# Mutating a minibinder against a bacterial PspA/IM30 family protein

The target was a bacterial PspA/IM30 family protein.

Target sequence: MDRNMFDDLRAAFREAIENFNKELNRDEVPQTVDDLIGAMKNEVADVTSQIGALESQISRARDRMAEERREANTCHRRAKIAHGIGDTETATVAAQYAEKHEEHVRVLKNKIDALGAELIFLGEEVEEMAEKVEEAQATRHSLSVNHIRGETPDSISTAE

Starting binder sequence: SEAVRRMAERAARRVRRAARGAGELGQRLAETFISMVFDFAKQVGKLVEEAAKKDPERALDILWKFSKFLRIQVRKMRRLLRRLKS

All structures here were computed rather than measured, and every verdict on binding is a prediction drawn from a modeled interface.

## 1. F33W and R75K

Together, F33W and R75K were predicted to be tolerated. On the binder's second helix, F33 had touched target L9 and F13, whereas the bulkier tryptophan kept only L9. On the third helix, K75 lay against target F121 as the arginine had. The starting design remained the incumbent.

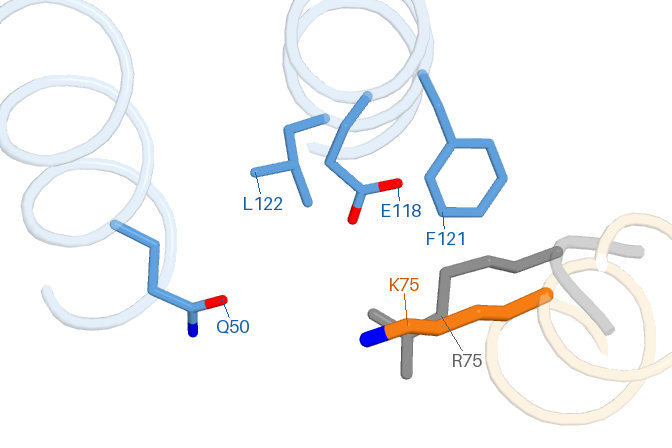
R75K near target Q50, E118, F121 and L122, with the old side chain gray, the new one orange and target residues blue. These views use one predicted model apiece and draw its polar contacts as dashes; the text goes by what most predictions agree on, which may be fewer bonds.

## 2. L63E and K68R

The variant carrying L63E and K68R scored above the starting design and became the incumbent. Both positions lie on the third helix. L63 had made no lasting contact, but E63 formed a salt bridge with target K132, despite the like charge of target E135 nearby. K68 had simply rested against target E43, while R68 formed salt bridges with both E23 and E43 of the target. Arginine's broad guanidinium group is well suited to spanning carboxylates, though either mutation could have supplied the gain.

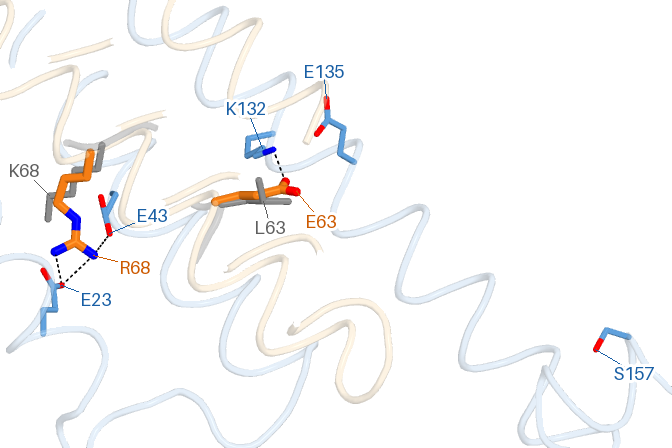
K68R and L63E with target E23, E43, K132 and E135.

## 3. E57I and D61Y

Combining E57I with D61Y left predicted binding about level, and neither was kept. Both replaced acids early in the third helix. I57 added target T32 to the glutamate's contact with V33, and Y61 extended the aspartate's footprint on target P30 and L36 to L24 and V29. Binder R68 lost its bridge to target E23, however, which may have offset the extra packing.

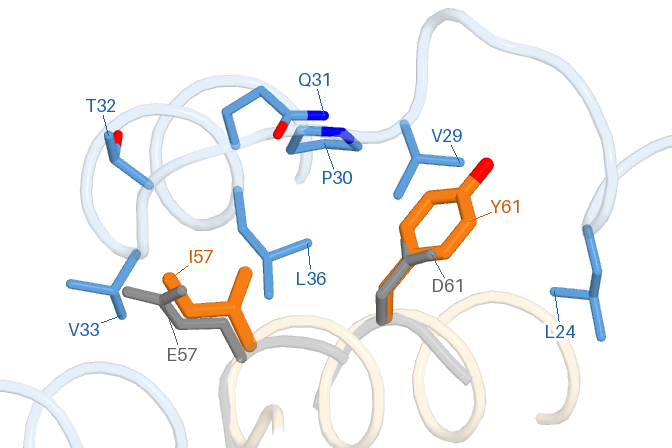
D61Y and E57I beside target L24, V29, P30, T32, V33 and L36.

## 4. L25D and D61Y

L25D paired with D61Y also scored alongside the incumbent, which stayed in place. L25, at the start of the second helix, had covered target D2 and F6, but the short, charged aspartate only grazed F6. Y61 again spread across target L24, V29, P30 and L36, and again the bridge from binder R68 to target E23 disappeared.

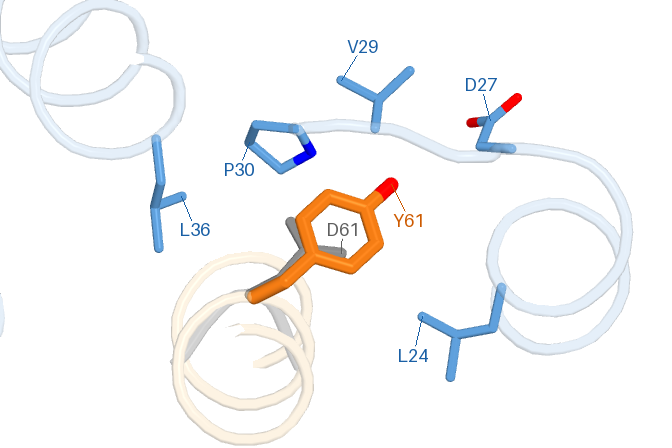
D61Y among target L24, V29, P30 and L36.

## 5. F33Y and I62K

The F33Y and I62K variant was predicted to be neutral and was set aside. Y33 held on to target F13 and let go of L9, the reverse of what tryptophan had done. I62 had only brushed target F20 and L24, and K62 still brushed L24, so the lysine probably had little packing to disrupt.

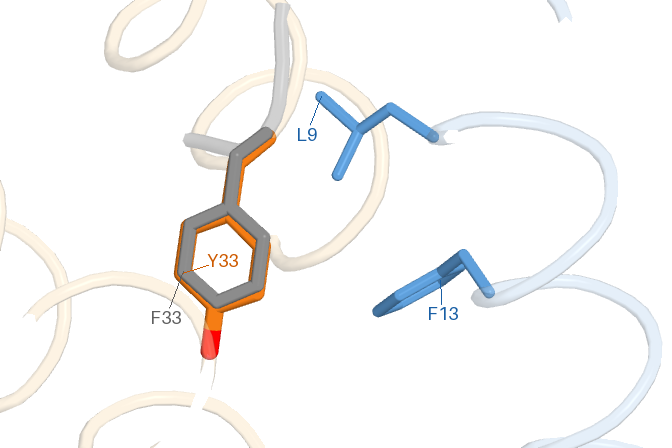
F33Y next to target L9 and F13.

## 6. L25R and F40L

Introducing L25R and F40L made no appreciable difference to predicted binding, so the incumbent stood. R25 touched target D2 and M5 in place of D2 and F6. Further along the second helix, F40 had spanned target F13, I17 and F20, and the smaller leucine retained F13 and I17. Keeping a hydrophobic side chain there was apparently enough in this combination.

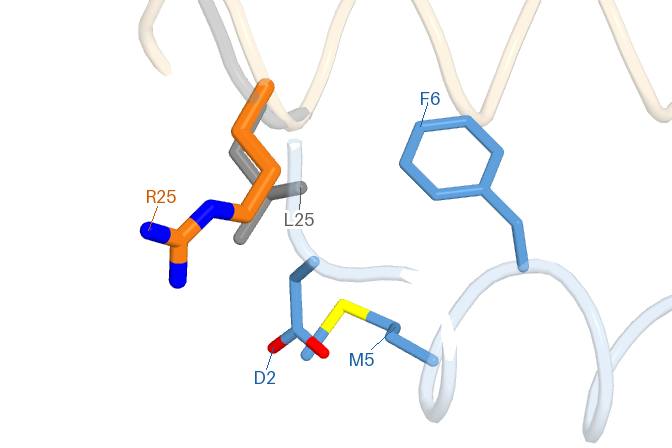
L25R beside target D2, M5 and F6.

## 7. Q73R and V74I

Q73R with V74I was predicted to be tolerated, but was not carried forward. Q73 had only skimmed target F13 and A16, and the longer arginine settled against A16. The isoleucine lost the contact that V74 had made with target F121, and binder R75 came off that ring too. These small gains and losses on the third helix may have canceled.

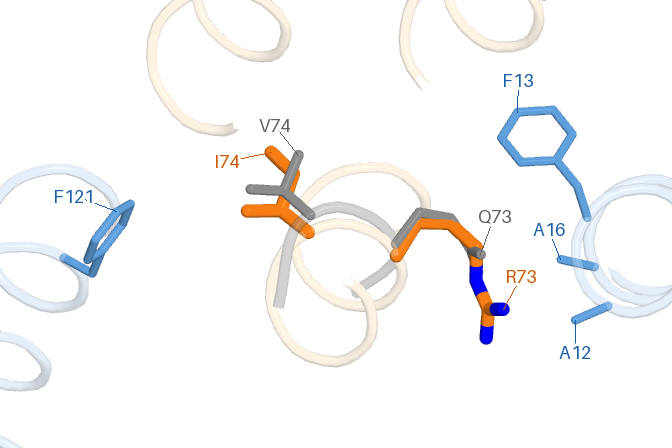
Q73R and V74I with target F13, A16 and F121.

## 8. R14D and R68E

The double charge reversal R14D and R68E scored far below the incumbent and was rejected. R14, on the first helix, had formed salt bridges with target E124 and E128, and R68 with target E23 and E43. All were lost, leaving D14 close to target E124 and E68 close to target E43. Exchanging attraction for repulsion at separate acidic patches likely explained the large drop, although each mutation's share was unresolved.

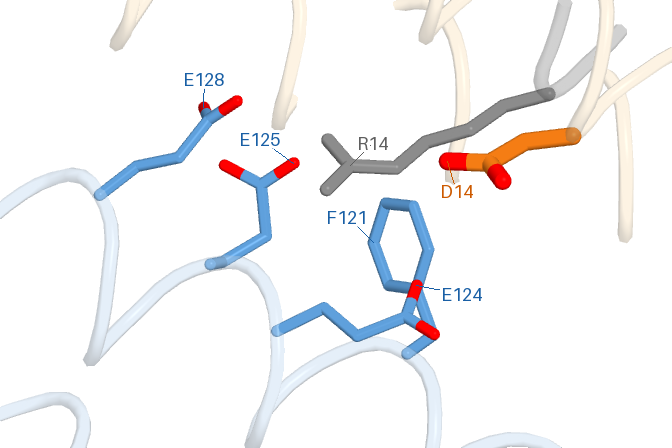
R14D facing target E124, E125 and E128.

## 9. T32I and M36L

Predicted binding held steady with T32I and M36L, and the incumbent was retained. On the second helix, I32 kept the threonine's contacts with target F6 and L9 and added target R10. A turn away, L36 preserved the methionine's packing against target R10 and F13 but no longer reached L9. Between them, the new side chains covered the same largely hydrophobic stretch.

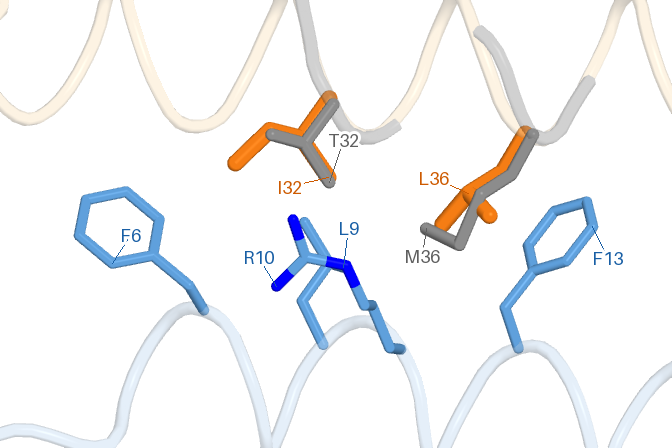
T32I and M36L against target F6, L9, R10 and F13.

## 10. L29A and W64F

L29A together with W64F was predicted to impair binding, and both were dropped. L29 had lain across target M5 and F6, while alanine reached only F6. W64 had touched target M40, E43, M129 and K132 and made a hydrogen bond to E43. Phenylalanine, which lacks the indole NH, lost that bond and the contacts with M129 and K132, sitting instead against target L36, A39, M40 and E43. Either truncation could have contributed.

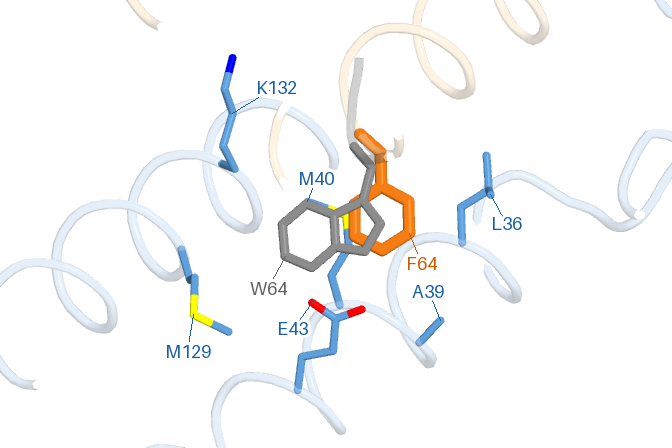
W64F amid target L36, A39, M40, E43, M129 and K132.

## 11. L25Q and L29H

The polar replacements L25Q and L29H scored on a par with the incumbent and were not adopted. Q25 exchanged the leucine's packing on target D2 and F6 for a hydrogen bond to D2, and H29 kept target M5 while losing F6. The start of the binder's second helix thus seemed not to depend on leucine at either position.

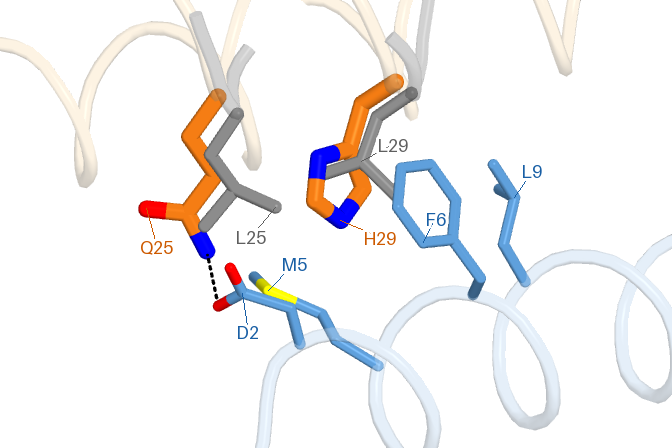
L29H and L25Q near target D2, M5 and F6.

## 12. D61S and M77R

D61S and M77R were jointly predicted to be tolerated, leaving the incumbent unchanged. The small serine gave up the aspartate's contact with target P30 and only grazed L36. Later in the third helix, R77 made firmer contact with target L9 than methionine had, presumably through its aliphatic stem.

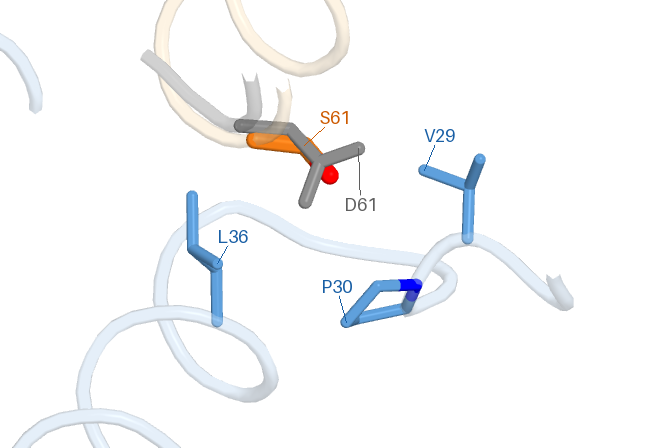
D61S beside target V29, P30 and L36.

## 13. R17H and R75K

The combination of R17H and R75K was predicted to be damaging and was discarded. R17, on the first helix, had formed a salt bridge with target E124, but the shorter, mostly uncharged histidine made no stable contact. R75 had lain against target F121 and bridged to E125, and this time lysine did neither. Binder R10 also lost a bridge to target E131. The earlier tolerance of R75K cast some suspicion on R17H, but the background and partner mutation differed.

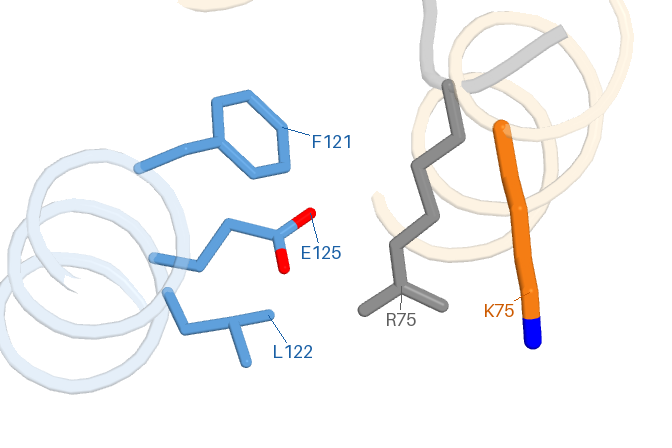
R75K with target F121, L122 and E125.

## 14. R68L and F69Y

With R68L and F69Y, the design scored below the incumbent, so neither was kept. Leucine still touched target E43 but could not reproduce the arginine's salt bridges to E23 and E43, and binder W64 lost its hydrogen bond to E43. F69 had nestled among target F13, A16, I17 and F20, whereas tyrosine retained only A16 and F20. Both the lost charge pairing and the thinner packing were plausible causes.

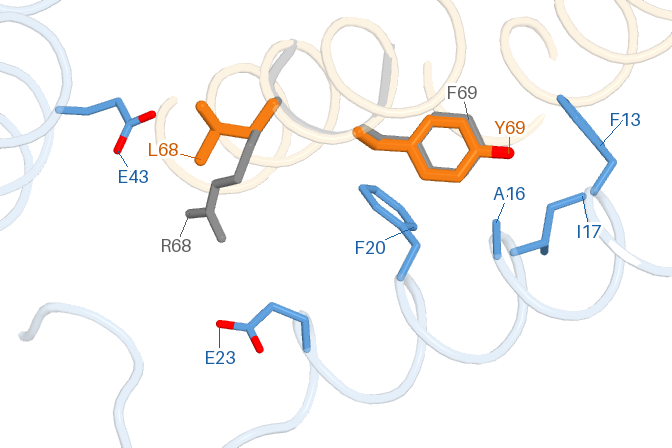
F69Y and R68L with target F13, A16, I17, F20, E23 and E43.

## 15. T32I and E57I

Bringing T32I and E57I together was predicted to improve binding, and this variant became the incumbent. I32 met target F6 and L9 as threonine had, with a nonpolar group replacing the hydroxyl. E57 had touched only target V33, while I57 packed against target T32, V33 and L36. A better match to these mostly hydrophobic surfaces was a reasonable explanation, though each mutation had appeared in a neutral variant with another partner.

Contacts also shifted elsewhere. Binder M7 and S67 came against target K132 as E63 lost its bridge to it. Binder R14 switched from target E128 to E125, and binder R10 released target E131.

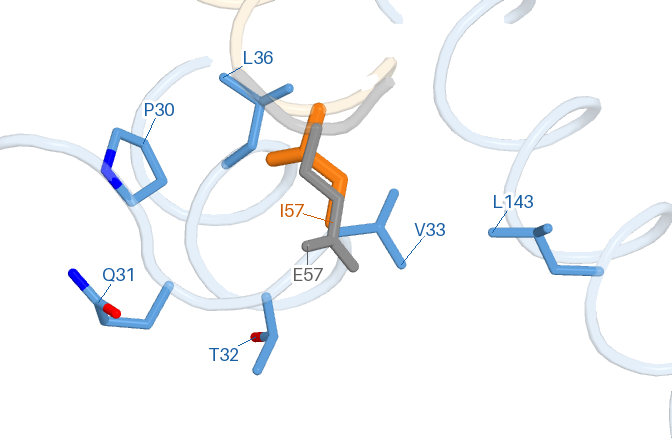
E57I against target T32, V33 and L36.

## 16. D61L and W64F

D61L combined with W64F scored below the new incumbent and was rejected. L61 added target L24 and V29 to the aspartate's contact with P30. F64 again lost the hydrogen bond to target E43 and the packing on M129 and K132, and binder R68 lost its bridge to target E23. Since both variants containing W64F fell short while other changes at position 61 were tolerated, losing the tryptophan was the likelier cause, though it was never tested alone.

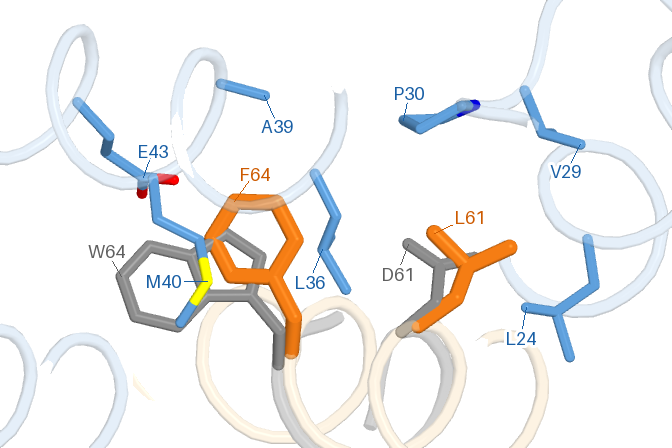
W64F and D61L with target L24, V29, P30, L36, M40 and E43.

## 17. R78N and R82V

The R78N and R82V variant was predicted to bind about as well as the incumbent and did not displace it. Near the end of the third helix, R78 had packed on target F121 and hydrogen bonded to the backbone of A117, while R82 lay against target A114. The shorter N78 and V82 only skimmed F121 and A114, respectively. Either those contacts mattered little, or new packing elsewhere, such as binder L29 on target L9, compensated.

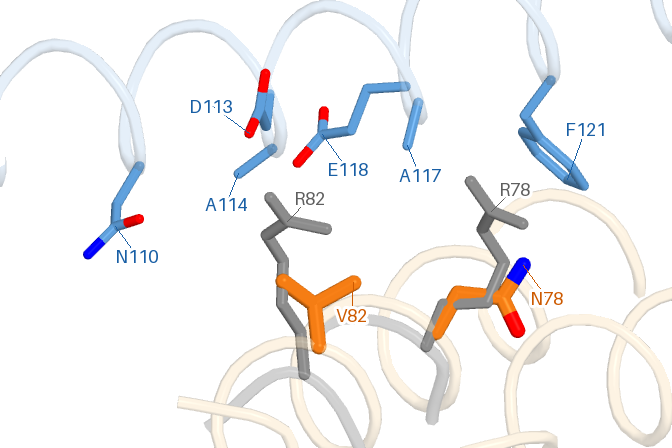
R78N and R82V near target A114, A117 and F121.

## 18. R10K and F69Y

Finally, R10K with F69Y was predicted to be tolerated without bettering the incumbent. On the first helix, K10 preserved the arginine's salt bridges to target E125 and E128, suggesting that positive charge sufficed there. Y69 kept target F13, A16 and F20 and lost only I17. Its tolerance here pointed toward R68L as the more probable liability in variant 14.

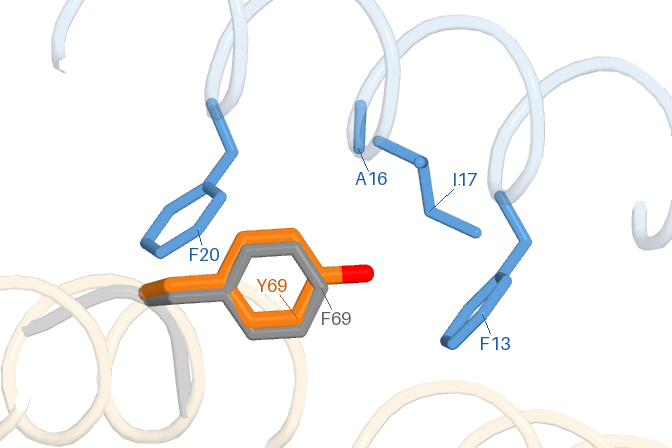
F69Y among target F13, A16, I17 and F20.

## The final design

The best design was variant 15, which carried T32I, E57I, L63E and K68R. It scored far above the starting design, and its interface was predicted with confidence.

Final binder sequence: SEAVRRMAERAARRVRRAARGAGELGQRLAEIFISMVFDFAKQVGKLVEEAAKKDPIRALDIEWKFSRFLRIQVRKMRRLLRRLKS

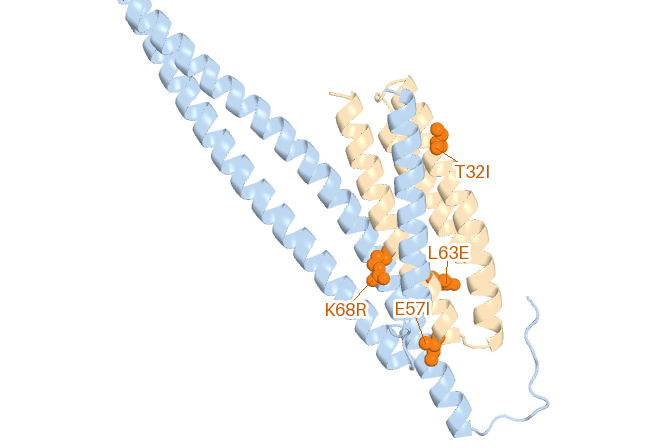
The final complex, with the target pale blue, the binder pale orange and the side chains that differ from the start shown as orange spheres.

## What this target wants from a binder

The predictions favored a hydrophobic face bordered by positive charge. Binder I32, F33, M36, F40 and F69 covered the helical stripe formed by target F6, L9, F13, I17 and F20, and related nonpolar or aromatic side chains were often tolerated there. Isoleucine at 57, against target T32, V33 and L36, was predicted to be advantageous in combination with I32. Position 64 appeared more selective, favoring a tryptophan that could reach target M40, M129 and K132 while hydrogen bonding to E43.

The target's acidic patches favored basic partners: R68 for target E23 and E43, and binder R10 (or lysine), R14 and probably R17 for target E124, E125 and E128. Binder E63 arrived with R68, but its bridge to target K132 did not persist, so its own value remained uncertain. Binder positions 25, 61, 78 and 82 looked comparatively permissive.

Above all, the predictions argued against placing acids at binder positions 14 and 68 together. They also disfavored variants that removed the charge at 17 or 68, or that replaced W64 with phenylalanine.